The starting design was a nanobody directed at a cytoplasmic protein from Moraxella.

Target sequence: MKSYPIFELKALHGLCTNHRNLLKKYQQCACFHCLTYFDYSDIQKEDWIDNNDTALCPYCGIDAVLPNDFNNLIEENLLKTMQKYFFS

Starting nanobody: QVQLVESGGGLVQAGDSLRLSCAASGRTDSINAMAWFRQAPGKEREFVAAIIWKYGVTYYADSVRGRFTISKDNAKNTVNLRMNSLKSEDTAIYYCAATVSLYRREGNPGTGEVYWGQGTQVTVSS

Backbone model:
Amino acid sequence: MKSYPIFELKALHGLCTNHRNLLKKYQQCACFHCLTYFDYSDIQKEDWIDNNDTALCPYCGIDAVLPNDFNNLIEENLLKTMQKYFFS
Amino acid sequence: QVQLVESGGGLVQAGDSLRLSCAASGRTDSINAMAWFRQAPGKEREFVAAIIWKYGVTYYADSVRGRFTISKDNAKNTVNLRMNSLKSEDTAIYYCAATVSLYRREGNPGTGEVYWGQGTQVTVSS
Repeated sequence: MKSYPIFELKALHGLCTNHRNLLKKYQQCACFHCLTYFDYSDIQKEDWIDNNDTALCPYCGIDAVLPNDFNNLIEENLLKTMQKYFFS
Repeated sequence: QVQLVESGGGLVQAGDSLRLSCAASGRTDSINAMAWFRQAPGKEREFVAAIIWKYGVTYYADSVRGRFTISKDNAKNTVNLRMNSLKSEDTAIYYCAATVSLYRREGNPGTGEVYWGQGTQVTVSS
């Protein structure tokens, strides 16, 4: 399994807060807590925190939502690596 | 495949500001992240700051948070480190680093290699 340097994971963690504009831009989302992929439209009014700028995952309720991009740094192995690093 | 050249180091006094630059060339379209590390005499190389190239999101070591700012210049494939309120403890050789994607390997994409620049000396006198 290929790893990511810790500094890259810590910098990428910044994508899970104050990110509404990025989530809206990419439309596709992923949660690195429950590993669920979903659409921006799945995020309900009550799922926004931090002055409506940070999404909670609509499936597990954790503020671990990343934009999901097809050409993409945010891929399945990265998502699982972040889950292990931040939540185990 | 990626070459990194740092500039902007020098001798300054405590409390001064300084800006370092790192220009990337070669296969720059494969860069995932760029970072600054530093190595003081007699110490191991330590992380300073990082930026994720595509998204612009940043991360800082605790010792520099609030004093240093990492940023990118899209026009020149350059990452900068603006260092304010410099202390003697900031004296070090500063190294630019870049991580690149490993997409030719089957099964497990990730960062394949970390490329390093040659370093630029920053000396902070009292």

Residues are numbered sequentially along each chain, not by an antibody scheme. All structures and binding outcomes were computed rather than measured.

The binder gathered Ala35, Phe37, Phe47, Ala50 and Thr99 around the target's helical Phe7. In CDR2, Ile52 lay against target Ala11 and Leu12, Lys54 formed a salt bridge with target Asp69, and Tyr55 met target Leu15, Tyr26, Leu73 and Ile74. Binder Tyr59 and Thr99 hydrogen-bonded to target Lys10 and Glu8, respectively. Each trial changed the best design so far, the incumbent, and was compared with it.

The first trial evaluated I52R+K54I+N108E+P109K, and the predicted verdict was strongly detrimental. No reliable pose emerged. Arginine brought charge to a position facing the target's nonpolar Ala11 and Leu12, while isoleucine could not maintain the salt bridge to target Asp69. Either could have mattered, as could the new charges in CDR3.

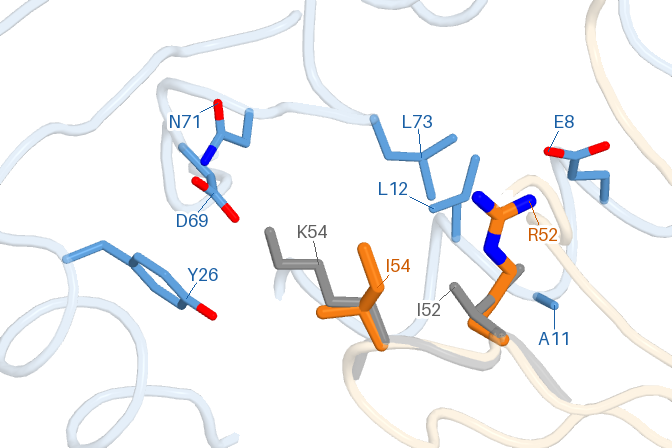
I52R+K54I laid onto the earlier pose near target Ala11, Leu12 and Asp69, with old side chains gray, new ones orange and target residues blue. The close-ups each come from a single predicted structure, whose polar contacts are dashed; the text counts only contacts that most of the models share.

T111L+V114S was predicted to be highly unfavorable for binding. In CDR3, Thr111 had rested on target Pro5, and Val114 had grazed it. The model could not place the variant with confidence, and such modest contacts do not explain so large a loss.

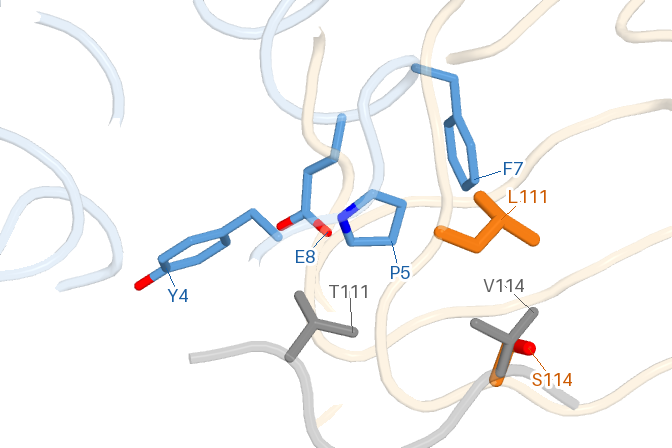
T111L+V114S laid onto the earlier pose near target Tyr4, Pro5 and Phe7.

I52T+Y59F made the nanobody bind much worse in the model, which found no dependable pose. Threonine offered target Ala11 and Leu12 a smaller, more polar surface, and phenylalanine lacked the hydroxyl that had bonded to target Lys10. The trial could not separate these effects.

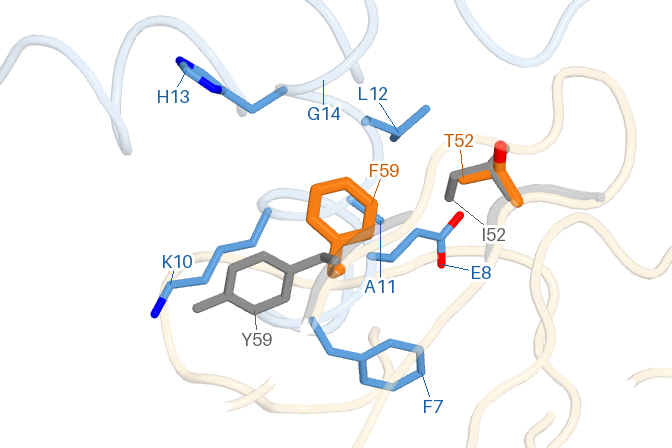
I52T+Y59F laid onto the earlier pose near target Lys10, Ala11 and Leu12.

With K54N+G112R, predicted affinity rose sharply. Gly112 in CDR3 had only brushed target Lys2, whereas arginine lay along target Tyr4 and Pro5 and formed a salt bridge with Glu8. Its long chain and charged tip plausibly suited this partly nonpolar, partly acidic patch. Asn54 traded the bridge to target Asp69 for contact with Leu73, and binder Tyr55 gained target Leu12 and a hydrogen bond to the Pro67 backbone. Both changes were carried forward in the new incumbent.

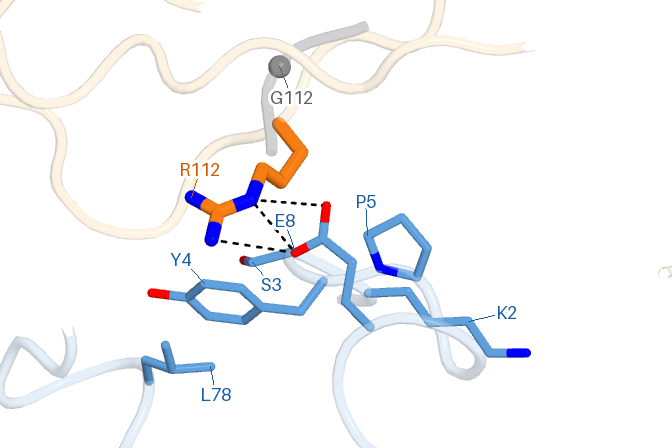
G112R beside target Tyr4, Pro5 and Glu8.

Modelling of I52Y+Y59G+G110W+V114H returned a strongly detrimental verdict and no trustworthy pose. Tyrosine may have crowded the target helix where Ile52 had fitted, while glycine removed the ring covering target Lys10 and Ala11. Tryptophan might also have distorted CDR3, where the Gly110 backbone had bonded to target Tyr4 and Glu75.

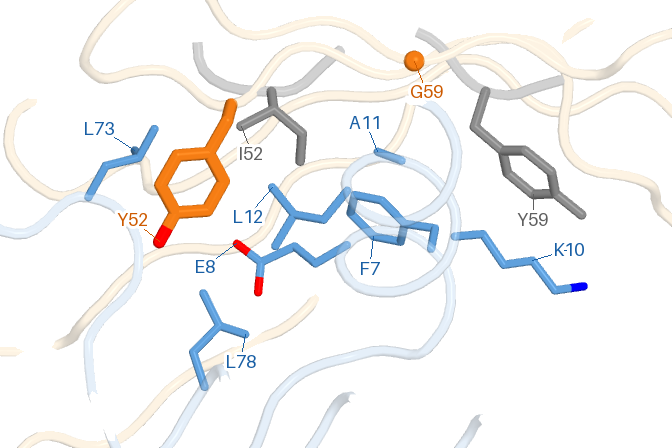
I52Y+Y59G near target Glu8, Lys10, Ala11 and Leu12.

N54S+Y59F+T99S+P109I was favorable for predicted binding. Ser54 left target Leu73 and hydrogen-bonded to Asp69, a natural partner for a small hydroxyl, and binder Tyr55 added a bond to the backbone of that aspartate. Phe59 still covered target Lys10 and Ala11, and Ser99 preserved the contact with target Phe7 and the bond to Glu8. Ile109 found no lasting partner. No change could be credited alone, and all four passed into the new incumbent. The acceptance of Y59F here suggested that I52T had been the liability in the third trial, although the backgrounds differed.

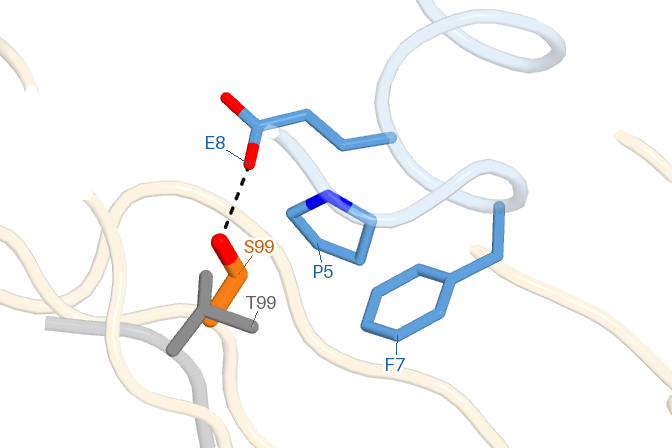
T99S beside target Pro5, Phe7 and Glu8.

V57I+V114P left the binder with much weaker predicted binding. In CDR2, Val57 had met target Gly14 and Leu15, but the longer isoleucine kept only Leu15. Pro114 reached target Phe7 as well as Pro5. The pose shifted, and framework Phe47 lost its contact with target Phe7, suggesting that the changes had unseated the binder from its earlier fit.

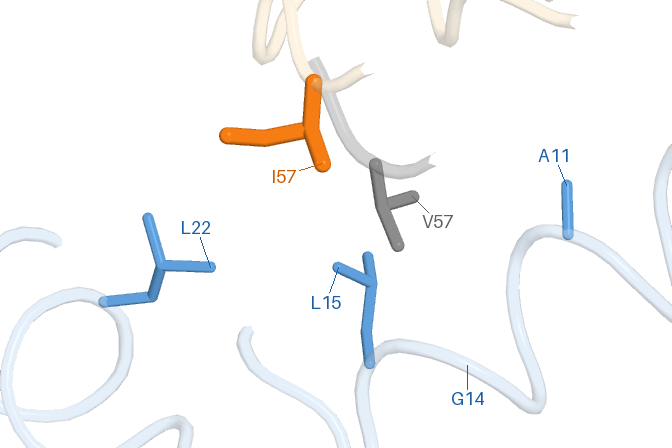
V57I beside target Gly14 and Leu15.

When the binder carried Y55E+V57I+F59P+V114N, its expected affinity fell steeply and its placement became uncertain. Glutamate replaced a ring nestled among target Leu12, Leu15, Tyr26 and Leu73, and brought negative charge toward target Asp69. Proline removed the ring at 59 and could have strained the backbone, so there were several plausible causes.

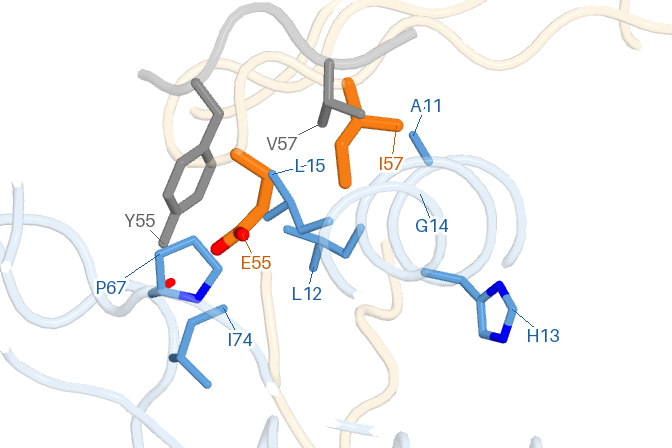
Y55E+V57I laid onto the earlier pose near target Leu12, Leu15 and Pro67.

The computed verdict on A33L+A50Q was strongly detrimental. Both larger side chains found partners: Leu33 in CDR1 added target Phe7 to its contact with Glu8, and Gln50 in CDR2 bonded to the Phe7 backbone and touched target Ala11. However, binder Phe47 lost target Phe7, Ile52 lost Glu8, and Tyr55 lost Leu12. The alanines had probably left room for the target helix to settle closely.

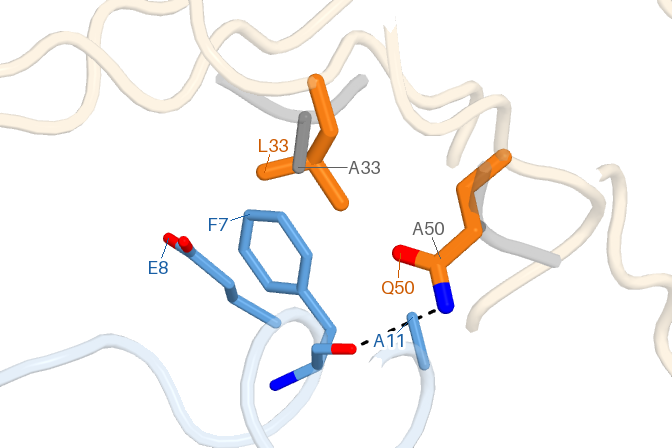
A33L+A50Q beside target Phe7, Glu8 and Ala11.

A35V+G110Y+T111I+R112K was expected to be very unfavorable for binding, and it yielded no convincing pose. Valine added bulk next to target Phe7, and tyrosine replaced a flexible CDR3 glycine. Lysine kept the charge at 112 but lacked the broad guanidinium group with which arginine had engaged target Glu8. Any of these might have contributed.

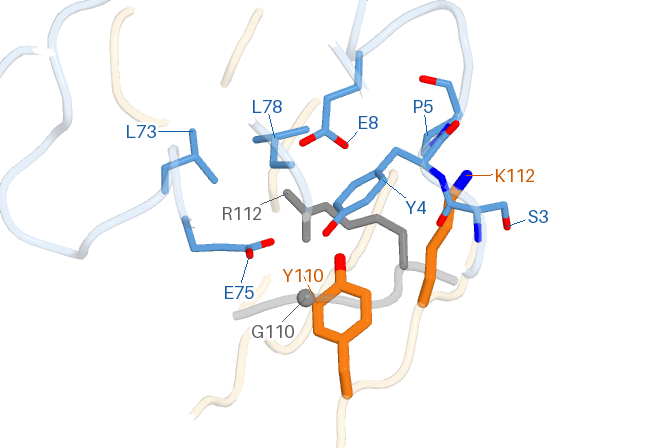
R112K+G110Y laid onto the earlier pose near target Tyr4, Glu8 and Glu75.

S54N+Y55H+F59Y+S99G made the design a far poorer binder in the prediction, with no credible pose. Asn54 and Tyr59 had both served in an earlier incumbent, which directed suspicion toward the other changes. Histidine was smaller and more polar than Tyr55, and glycine removed the hydroxyl at 99 that could bond to target Glu8.

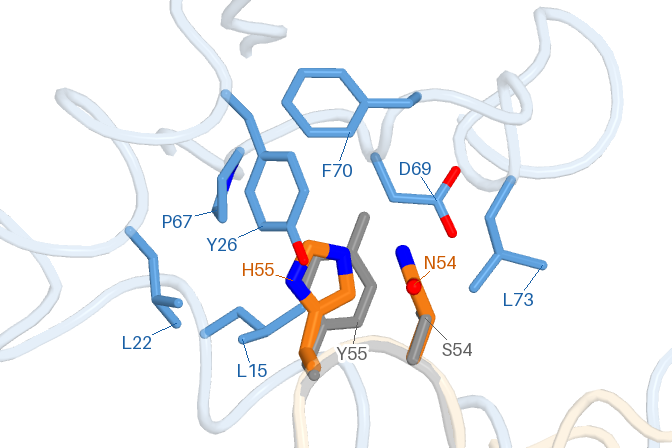
Y55H+S54N laid onto the earlier pose near target Leu15, Tyr26 and Asp69.

With I52L+S99T in place, modelled affinity dropped greatly. Leu52 touched the same target residues as isoleucine, and Thr99 kept the bond to target Glu8 while adding Pro5. Elsewhere, binder Ser54 and Tyr55 lost their hydrogen bonds to target Asp69, although Arg112 gained a salt bridge with target Glu75. Leucine's different branching may have repositioned CDR2, but the contacts only partly explain the size of the loss.

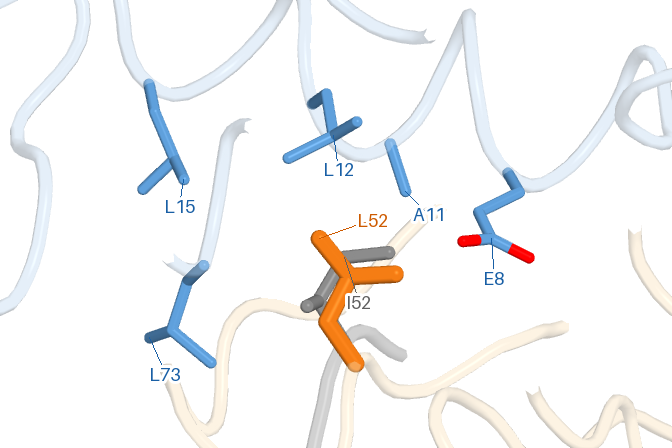
I52L beside target Glu8, Ala11 and Leu12.

A50P+Y55A was judged strongly detrimental to predicted binding. Pro50 touched target Ala11 instead of Phe7. Ala55 retained only target Leu15, giving up Leu12, Tyr26, Leu73 and the backbone bonds to Pro67 and Asp69. A methyl group evidently could not fill the space occupied by tyrosine, though the proline may have shared the blame.

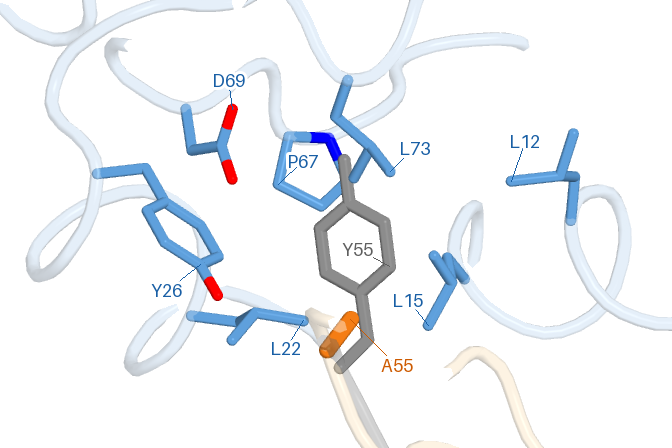
Y55A near target Leu12, Leu15, Tyr26 and Pro67.

N32Y+Y55W+F59S+V114Q was highly unfavorable for binding in the model. Tyr32 bonded to the backbone of target Leu73, Ser59 bonded to that of Ala11 but left Lys10, and Gln114 reached target Phe7. Trp55 lay along the target loop from Pro67 to Asp69 and bonded to Asp69, yet lost Leu12, Leu15 and the Pro67 backbone bond. Binder Ser54 also lost its bond to target Asp69. The new polar contacts apparently did not compensate for the disturbed CDR2 fit.

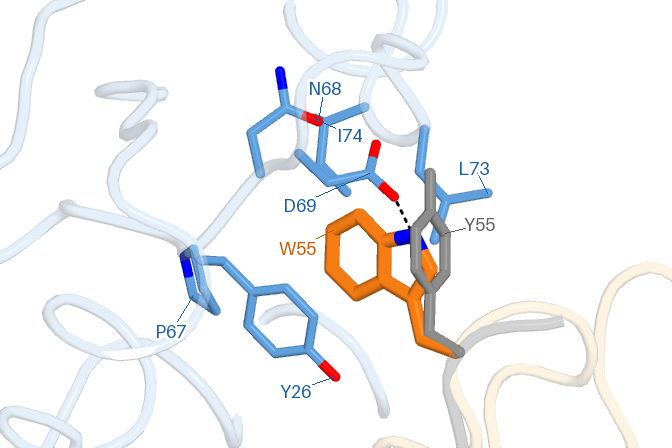
Y55W near target Tyr26, Pro67 and Asp69, with the old binder laid onto the new pose.

I52G+Y55E+F59V+R112K gave a binder predicted to hold the target far less well, and no pose could be trusted. Together, the changes stripped away much of the nonpolar CDR2 surface facing the target helix and altered the binder's partner for target Glu8. Their individual costs could not be resolved.

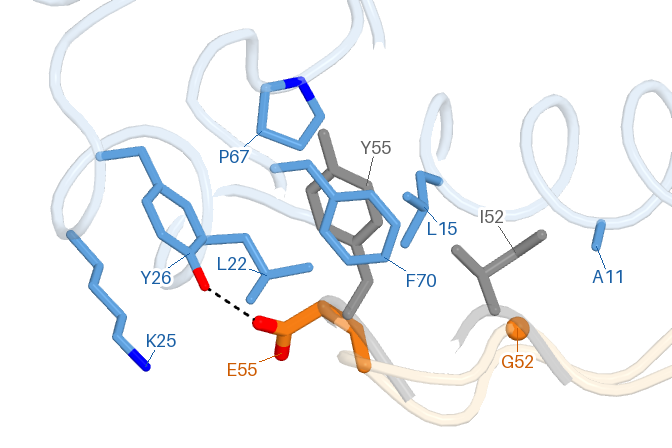
Y55E+I52G near target Ala11, Leu15 and Tyr26.

On introducing S54I+F59Y+S99T+R112G, computed affinity fell a long way. Ile54 touched target Asp69 but could not replace serine's hydrogen bond. Tyr59 regained its bond to target Lys10, and Thr99 kept the one to Glu8. Gly112 merely skimmed target Ser3, losing arginine's salt bridge and its contacts with Tyr4 and Pro5. This supported a role for Arg112 without isolating it.

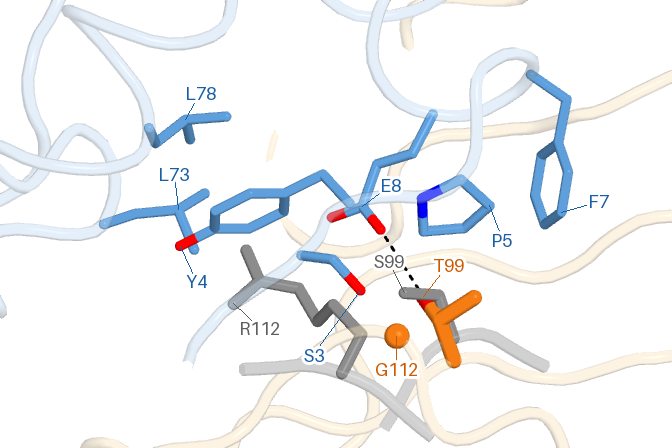
R112G+S99T beside target Tyr4, Pro5 and Glu8.

For I52L+S54A+Y55V+I109V, the predicted effect was strongly detrimental. Leu52 exchanged target Glu8 for Leu15, Ala54 lost the bond to target Asp69, and Val109 scarcely reached target Glu75. Val55 kept target Leu15 and Tyr26 but neither backbone bond, suggesting that nonpolar character without tyrosine's reach was insufficient.

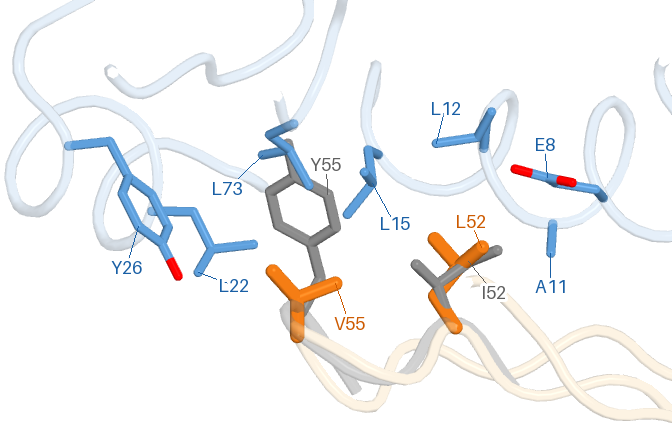
Y55V+I52L near target Leu12, Leu15 and Tyr26.

The best design overall was the incumbent from the sixth trial, which differed from the start by K54S+Y59F+T99S+P109I+G112R. It had a confidently modelled interface and was predicted to bind far better than the starting nanobody.

Final sequence: QVQLVESGGGLVQAGDSLRLSCAASGRTDSINAMAWFRQAPGKEREFVAAIIWSYGVTFYADSVRGRFTISKDNAKNTVNLRMNSLKSEDTAIYYCAASVSLYRREGNIGTREVYWGQGTQVTVSS

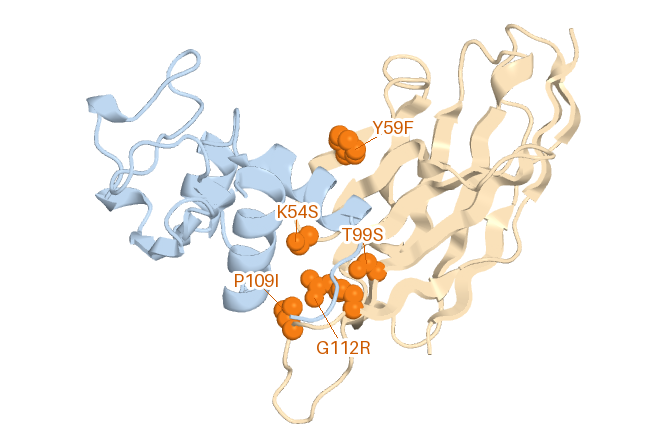
The final complex, with the target pale blue, the binder pale orange and side chains that differ from the start as orange spheres.

For this target, the predictions favored a close fit along the helix from Phe7 to Leu15, supported by polar contacts, although the changes were always tested in groups. Target Phe7 was best enclosed by binder Phe37 and Phe47, with small alanines at 35 and 50 and another at 33 beside target Glu8. That glutamate suited a hydroxyl at binder position 99 and arginine at 112, which also covered target Tyr4 and Pro5, the latter alongside Val114. In CDR2, the predictions preferred isoleucine at 52, valine at 57 and an aromatic ring at 59 against the helix, with serine at 54 bonding to target Asp69. Position 55 favored tyrosine, which joined nonpolar contact with bonds to the target backbone. Every variant replacing Ile52 or Tyr55 fared far worse in the model. The predictions argued against such replacements, against extra bulk around target Phe7, and against gaining new contacts at the expense of the existing fit.